The binder covers a patch of strands and an adjoining loop on translation initiation factor 5A from Candidatus Lokiarchaeota, a surface rich in lysine, serine and histidine. The binder is a 63-residue minibinder with two helices. All structures and binding outcomes here come from computation, not from experiment.

Target sequence: MARKTANNLKKGNYFIFEGEPYLVSTNDHSKSGKHGHAKSRIGCQGLFTKKKKSMTFTADTSLDVPEIEKKSGQLVDIDDQGQIVHVMDLETYETMELMYPFEEDELNLKKLEELMHDHDLQGETTIEFWTVMGKSFVTRVNLPK

Starting binder: DEEGLRMVAYAKAYLLQKHNRQLESLYENAPSDEEAEERAKELFAIFDAEEDALDDIEDELNQ

Here is the predicted structure of the unmutated complex.
């Protein structure tokens, strides 16, 4: 498990807190108290929960960093009712279930809607996805041409 | 006064945990993320004052 001190987290980095991954948006380095204790005040948002939070740690607090696996798969099927994308992993050839893109990812959600009405197009489509802490989700729909 | 210094160390450690719980509650209960961020600044000032007080106690115990 990779680790970083709170002081070394930057915007765009991820860390694990209480079993959830968070994306760092800000990290304000400050000193507090009469002895100037170094603190990191981290503004962040849960990767899956989407909840914004502010957290304060001593600058040298060690935090776990999640592994982000970035992979590609061949589109197999789209289950709109279950909000699941089925792919064949291009490295392992195993079939996987992926969560839909996050709701703010309007472009890729629109591409999935187009694919639901064009099964021939599905066979030429590859999916980029991330796996983070055992959860896999679509990050990019690569339509042909 | 070793016992007093040990109690101050425990209080400082617990202060950060308490601070993060208060921030979590603030973000859950605020009407917007922008309002939560504004109110968090007020909490930071309070937390700084609490840490100043503990530093003062520590200084008295070390003289």
């Amino acid at each position: 498990m990779a680790r970083k001190t709170a002081n070394n987290l930057k915007k765009g980095n991820y860390f694990i807190f209480e079993g959830e991954p968070y994306l760092v948006s800000t990290n304000d380095h400050s000193k507090s108290g009469k002895h100037g204790h170094a603190k990191s005040r981290i503004g962040c948002q849960g990767l899956f929960t989407k909840k914004k939070k502010s957290m304060t740690f001593t600058a040298d607090t060690s935090l776990d960093v999640p592994e982000i696996e970035k992979k590609s798969g061949q589109l197999v099927d789209i289950d709109d009712q279950g909000q699941i994308v089925h792919v064949m992993d291009l490295e392992t050839y195993e079939t996987m279930e992926l969560m839909y893109p996050f709701e703010e990812d309007e472009l890729n959600l629109k591409k999935l809607e187009e694919l639901m009405h064009d099964h021939d197009l599905q066979g030429e489509t590859t999916i980029e996805f991330w796996t983070v802490m055992g959860k896999s989700f679509v990050t990019r729909v690569n339509l042909p041409k | 006064d070793e016992e007093g210094l040990r109690m101050v160390a425990y209080a400082k450690a617990y202060l950060l945990q308490k601070h993060n719980r208060q921030l979590e509650s603030l973000y859950e209960n605020a009407p917007s993320d922008e309002e939560a961020e504004e109110r968090a600044k007020e909490l930071f000032a309070i937390f700084d004052a609490e840490e100043d007080a503990l530093d003062d106690i520590e200084d008295e115990l070390n003289q």

Mutations are always in the binder. Each variant is built on and compared with the baseline, the best design so far. The starting design is the first baseline, and it cannot be placed reliably on the target.

What follows from D to T at position 56 and D to E at position 59? Both aspartates lie in helix 2, with no dependable contacts.

Result: The prediction is about level with the baseline. Removing one charge and lengthening another leaves the placement unresolved, and neither mutation is kept.

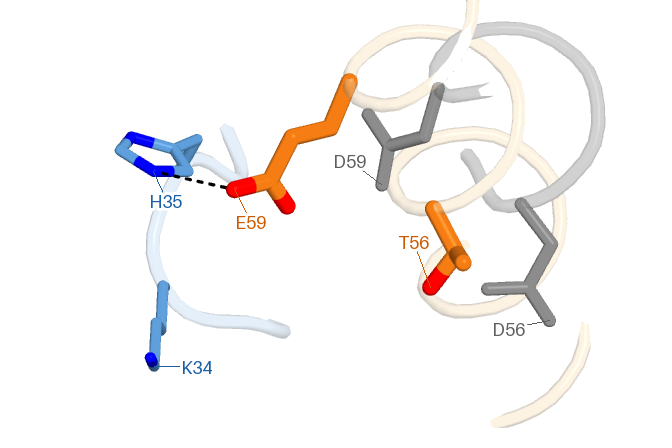
Positions 56 (D to T) and 59 (D to E) with target K34 and H35; in close-ups, old side chains are gray, new ones orange and target residues blue. In every panel, a dashed line is a polar contact in that particular model; some don't hold up in repeat predictions, and the text doesn't count them.

How does helix 2 respond to F to I at position 44 with E to S at position 51? Neither original residue has a known partner yet.

Result: Expected affinity is essentially unchanged, so the baseline stays. With both designs unplaced, this says little about either position.

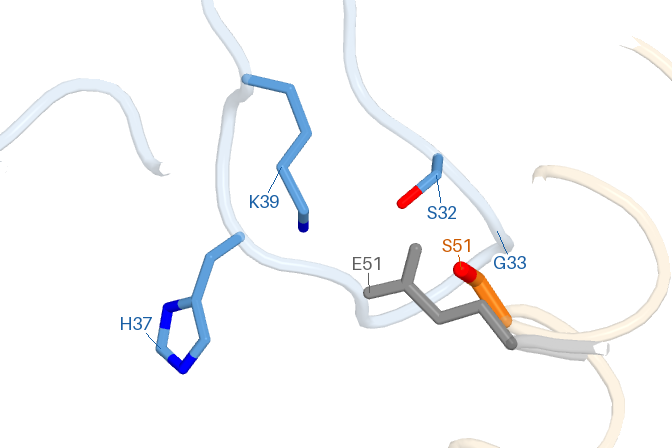
E to S at position 51, with target S32, G33, H37 and K39.

What about N to L at position 20, in helix 1, and D to Y at position 52, in helix 2? Two polar residues without assignable contacts give way to more hydrophobic ones.

Result: The variant underperforms in silico and is dropped. It too lacks a settled position, so contacts cannot explain the decline.

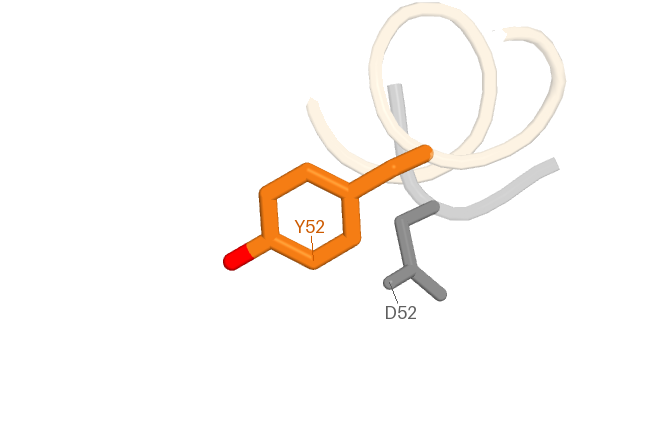
D to Y at position 52, the old binder overlaid on the new pose, with no target residue near enough to draw.

What is the effect of D to K at position 52 and E to R at position 58? These helix 2 acids have no established contacts, and both become positive.

Result: The variant performs much like the baseline in silico and is not adopted. Its placement remains uncertain.

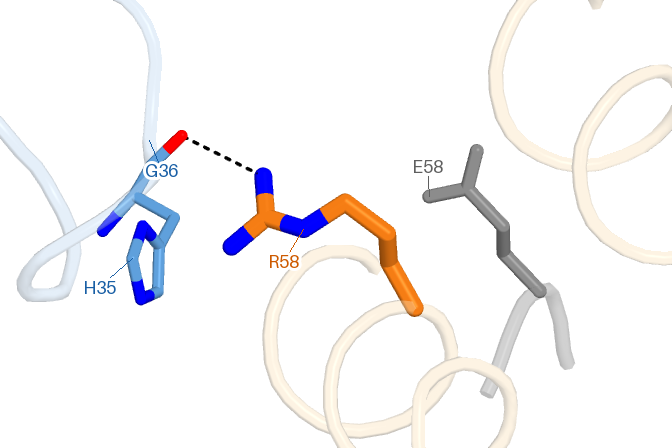
E to R at position 58, with target H35 and G36.

How does the design fare with Y to K at position 27, in helix 1, and E to Q at position 51? Neither old side chain can yet be paired with a target residue.

Result: It comes out behind in the prediction and is set aside. Extra positive charge may suit this basic surface poorly, but there is no trustworthy structure to check, and the preceding variant tolerates added charge elsewhere.

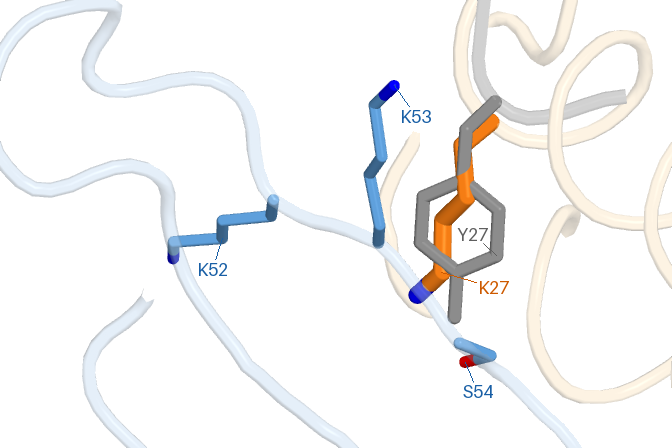
Y to K at position 27, with target K52, K53 and S54.

What does K to N at position 12 do alone? This helix 1 lysine has no defined partner.

Result: The mutation is expected to enhance affinity and enters the baseline. The binder now takes a definite position, with N12 lying against target H37 and hydrogen bonding to it. A short, neutral amide may fit beside the basic loop more easily in this arrangement.

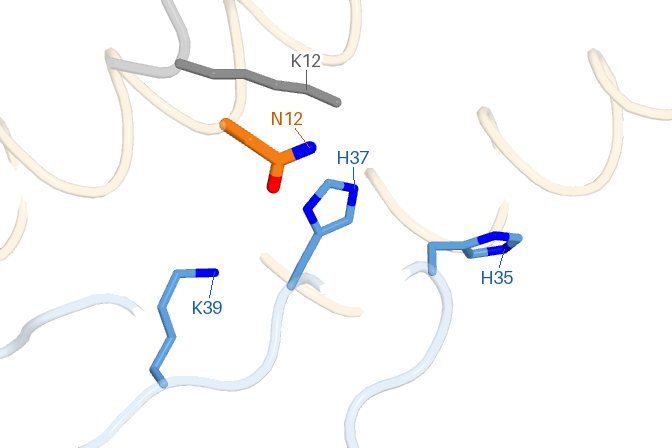
K to N at position 12, with target H35, H37 and K39.

What happens with N to R at position 20? Binder N20 rests against target T56 and hydrogen bonds to its backbone.

Result: The variant falls far behind in the prediction and is discarded. Its placement becomes unreliable. Asparagine's compact amide can pair with an exposed strand backbone, whereas arginine probably overshoots and brings positive charge toward a basic surface.

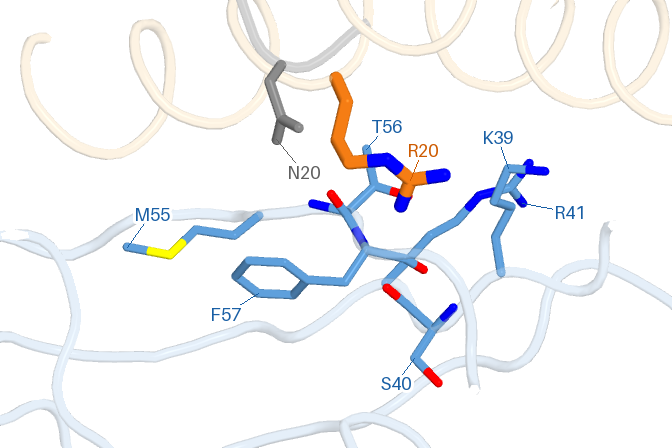
N to R at position 20, overlaid on the earlier pose, with target K39, S40, R41, M55, T56 and F57.

What comes of Y to F at position 27 with D to L at position 48? Binder Y27 lies along target K52, K53 and S54, while binder D48 forms a salt bridge with target R41.

Result: The pair strongly outperforms the baseline in silico, and both mutations are carried forward. F27 covers the same three residues, and L48 settles against target S30 and K39. The binder shifts: its H19 gains a hydrogen bond to target T56 and its D33 a salt bridge with target K52, while its N12 loses the bond to target H37 and its L16 leaves target K39.

Lysine has a long hydrocarbon stem beneath its charge, and covering such stems with nonpolar groups may be worth more than the lost salt bridge. The credit cannot be divided between the two mutations.

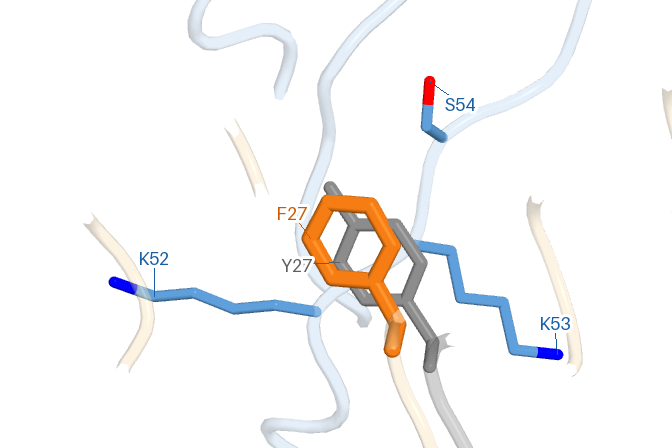
Y to F at position 27, with target K52, K53 and S54.

Where do N to K at position 12 and K to P at position 41 lead? Binder N12 now only grazes target H37, and binder K41, in helix 2, just reaches target D28 and R41.

Result: This variant comes out ahead in the prediction and becomes the baseline. The restored K12 skims target H35, and P41 sits against target R41. Binder E37 switches its salt bridge from target R41 to K52, while binder D33 and D59 lose theirs with target K52 and K34.

Proline may help by replacing a positive charge beside an arginine with a compact nonpolar ring, though its effect is not isolated. N12 seems dispensable after the shift.

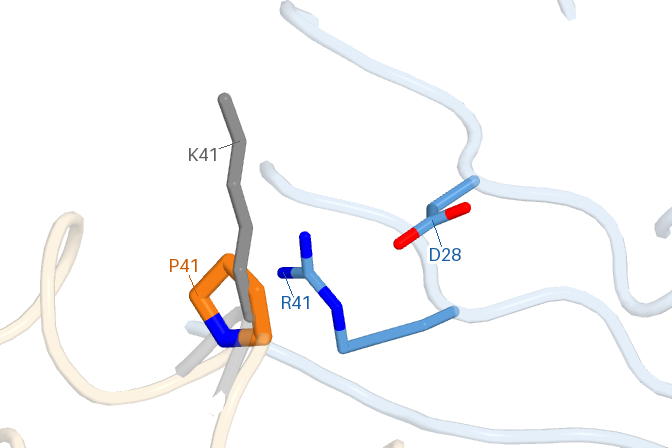
K to P at position 41, with target D28 and R41.

What if N to H at position 20 accompanies D to H at position 55? Binder N20 still bonds to the backbone of target T56. Binder D55, in helix 2, touches target K34 and H35 and hydrogen bonds to the backbone of G36.

Result: The pair is expected to reduce affinity sharply and is rejected. The binder no longer has a reliable position. Bulkier rings may disrupt the backbone hydrogen bonds, but either mutation could be responsible.

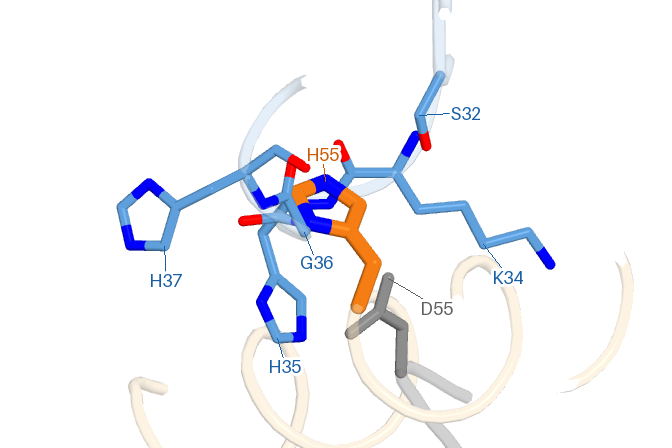
D to H at position 55, overlaid on the earlier pose, with target S32, K34, H35, G36 and H37.

How do F to W at position 44 and E to W at position 51 compare with the baseline? Binder F44 nestles among target D28, K39, R41 and T56, and binder E51 forms a salt bridge with K39.

Result: The variant underperforms badly in silico, and the baseline stands. W44 trades target D28 for S30, and W51 lies against target K39 and T58. Binder P41 loses its contact with target R41, although other contacts appear. The lost salt bridge, crowding by the larger rings, or both may outweigh those gains.

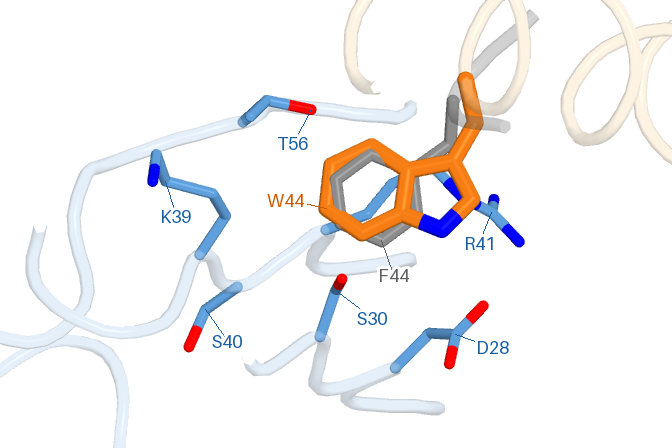
F to W at position 44, with target D28, S30, K39, S40, R41 and T56.

What results from E to K at position 37 and D to I at position 52? Binder E37, in helix 2, pairs with target K52, while binder D52 only brushes target S32 and K34.

Result: A large drop in affinity is expected, and neither mutation is kept. The binder cannot be placed with confidence. Turning an attraction to target K52 into a repulsion is a plausible cause, though the isoleucine may contribute.

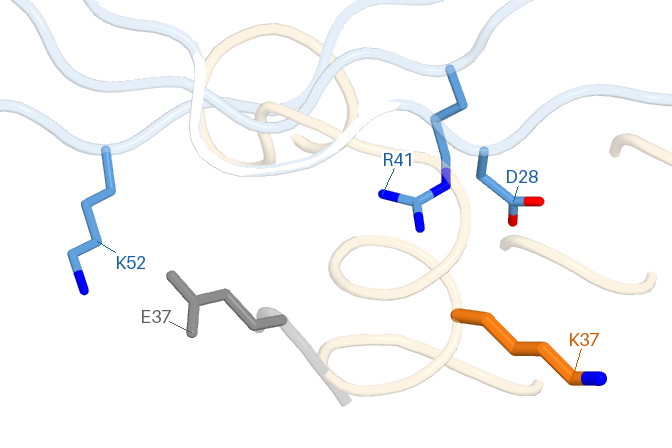
E to K at position 37, overlaid on the earlier pose, with target D28, R41 and K52.

What about P to D at position 41 with D to S at position 55? Binder P41 leans on target R41, and binder D55 engages target K34, H35 and G36.

Result: The variant comes out behind in the prediction and is dropped. D41 forms a salt bridge with target R41 but also approaches the like charge of target D28. S55 keeps only target H35, giving up K34 and the bond to G36. Repulsion and a looser hold on the loop could each offset the new salt bridge.

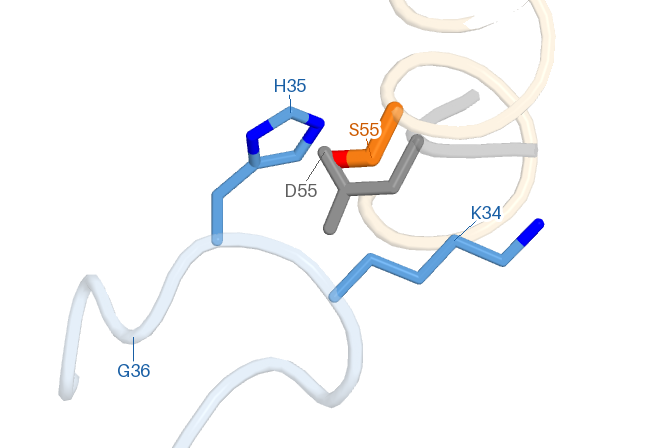
D to S at position 55, with target K34, H35 and G36.

What does F to L at position 44 do by itself? The binder's ring spans target D28, K39, R41 and T56.

Result: Leucine underperforms by a wide margin in silico, so F44 stays. L44 reaches only target R41, and binder P41 and L48 lose their contacts with target R41 and K39 respectively. Hydrophobicity alone appears insufficient: the broad, flat ring probably fills this site and helps seat its neighbors.

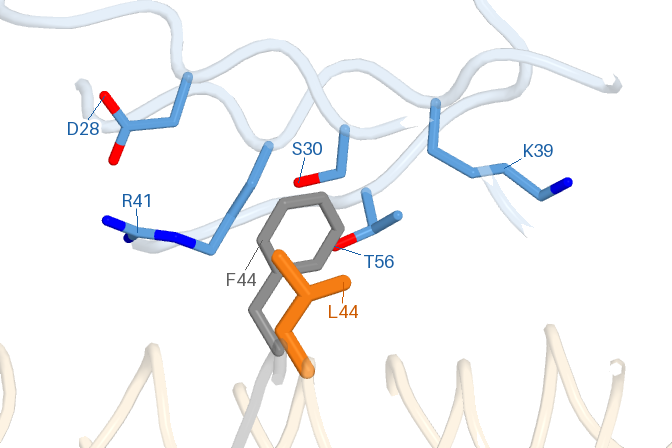
F to L at position 44, with target D28, S30, K39, R41 and T56.

How does the binder fare with F to Y at position 27 and P to E at position 41? Its F27 covers target K52, K53 and S54, and its P41 contacts target R41.

Result: These mutations are expected to reduce affinity and are not retained. Y27 keeps target K52 and K53 but loses S54, and E41 makes only glancing contact with target R41. Both sites may prefer nonpolar side chains, though their effects are mixed here.

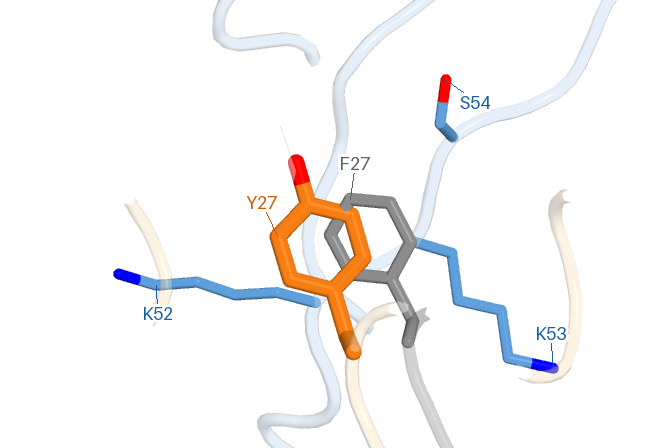
F to Y at position 27, with target K52, K53 and S54.

What is the effect of F to H at position 27 alone? The phenyl ring lies along the target strand from K52 to S54.

Result: Histidine comes out behind in the prediction, and F27 remains. H27 touches the same three residues and adds hydrogen bonds to the backbone of target K52 and S54 and to the S54 side chain. Elsewhere, binder E58 loses contact with target H35. The new bonds may not repay the cost of stripping water from a polar ring.

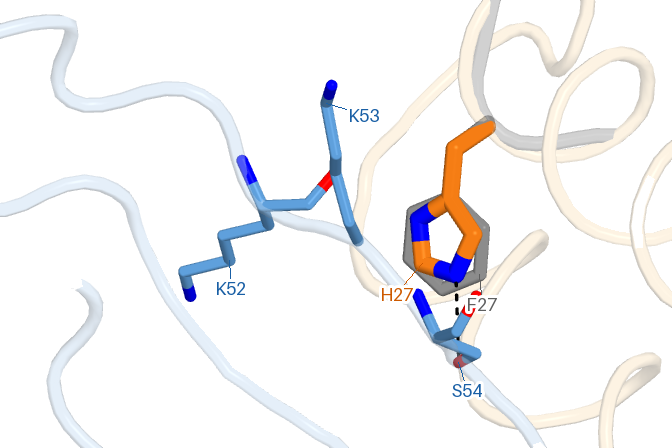
F to H at position 27, with target K52, K53 and S54.

What happens when F to I at position 44 is made alone on this baseline? Binder F44 has its four target partners, D28, K39, R41 and T56.

Result: The variant trails far behind in the prediction and is discarded. Like leucine, isoleucine keeps only target R41 and costs binder P41 and L48 the same contacts, again suggesting a need for the ring. This mutation was part of a roughly neutral variant earlier, probably because there was no settled interface to damage.

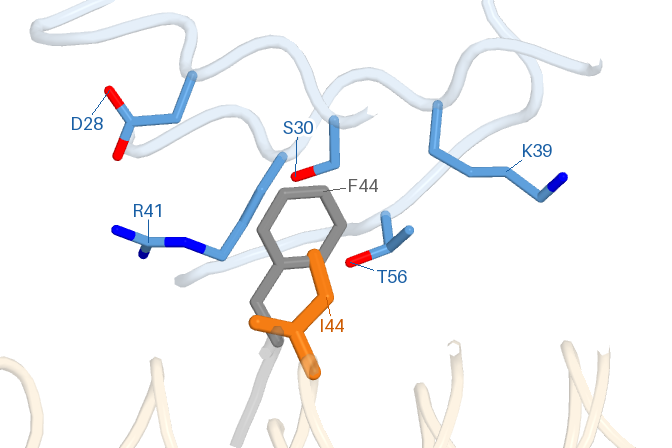
F to I at position 44, with target D28, S30, K39, R41 and T56.

What follows from L to P at position 48 with D to E at position 59? Binder L48 rests on target S30 and K39, and binder D59 hydrogen bonds to target H35.

Result: The pair is expected to reduce affinity greatly and is rejected. P48 touches only target S32, E59 scarcely reaches target H35, and binder E58 loses that histidine too. Proline may distort the middle of helix 2, and glutamate may be too long for the hydrogen bond; their shares are unknown.

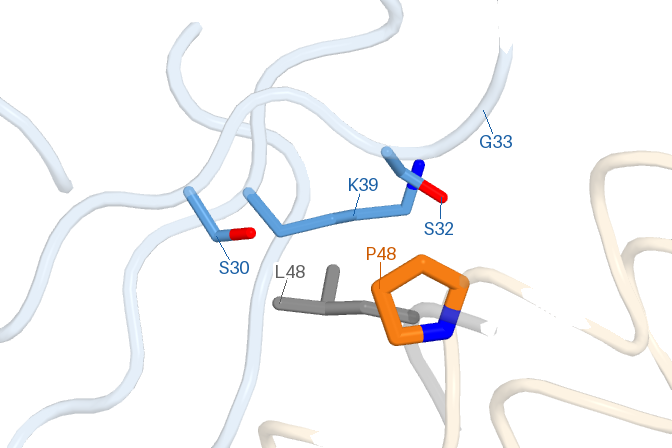
L to P at position 48, with target S30, S32, G33 and K39.

The best design overall carries Y to F at position 27, K to P at position 41 and D to L at position 48, with position 12 back to lysine. It comes out far ahead of the start in the prediction, with a confidently modelled interface.

Final binder: DEEGLRMVAYAKAYLLQKHNRQLESLFENAPSDEEAEERAPELFAIFLAEEDALDDIEDELNQ

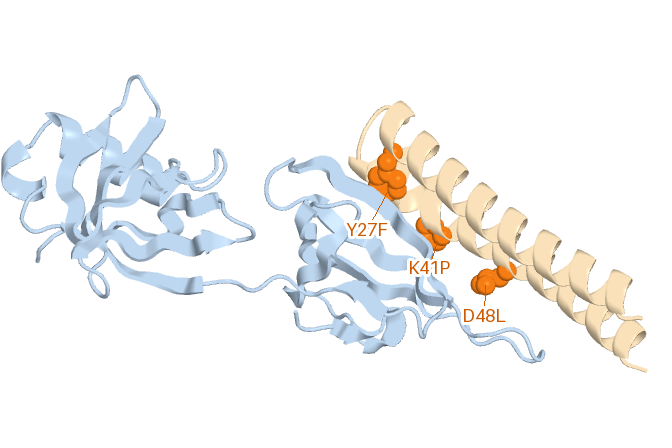
The final complex, target pale blue and binder pale orange, with side chains that differ from the start as orange spheres.

On the target's strands, the predictions favor nonpolar cover: binder F44 among target D28, K39, R41 and T56, and binder F27 along target K52 to S54. Binder L48 against target S30 and K39 and binder P41 against target R41 fit this pattern, though neither is tested alone.

Around that core, they favor a small amide at binder position 20 to bond with the backbone of target T56. They also favor keeping the binder's acids, on evidence from paired mutations: E37 for target K52, E51 for target K39, and D55 and D59 for the K34 to G36 loop.

The predictions argue against aliphatic side chains at binder position 44, histidine at 27 and arginine at 20. Less certainly, they disfavor a positive charge at 37, acids at 41, proline at 48 and tryptophans at both 44 and 51. On this surface, an extra hydrogen bond or salt bridge does not appear to make up for a poorer nonpolar fit.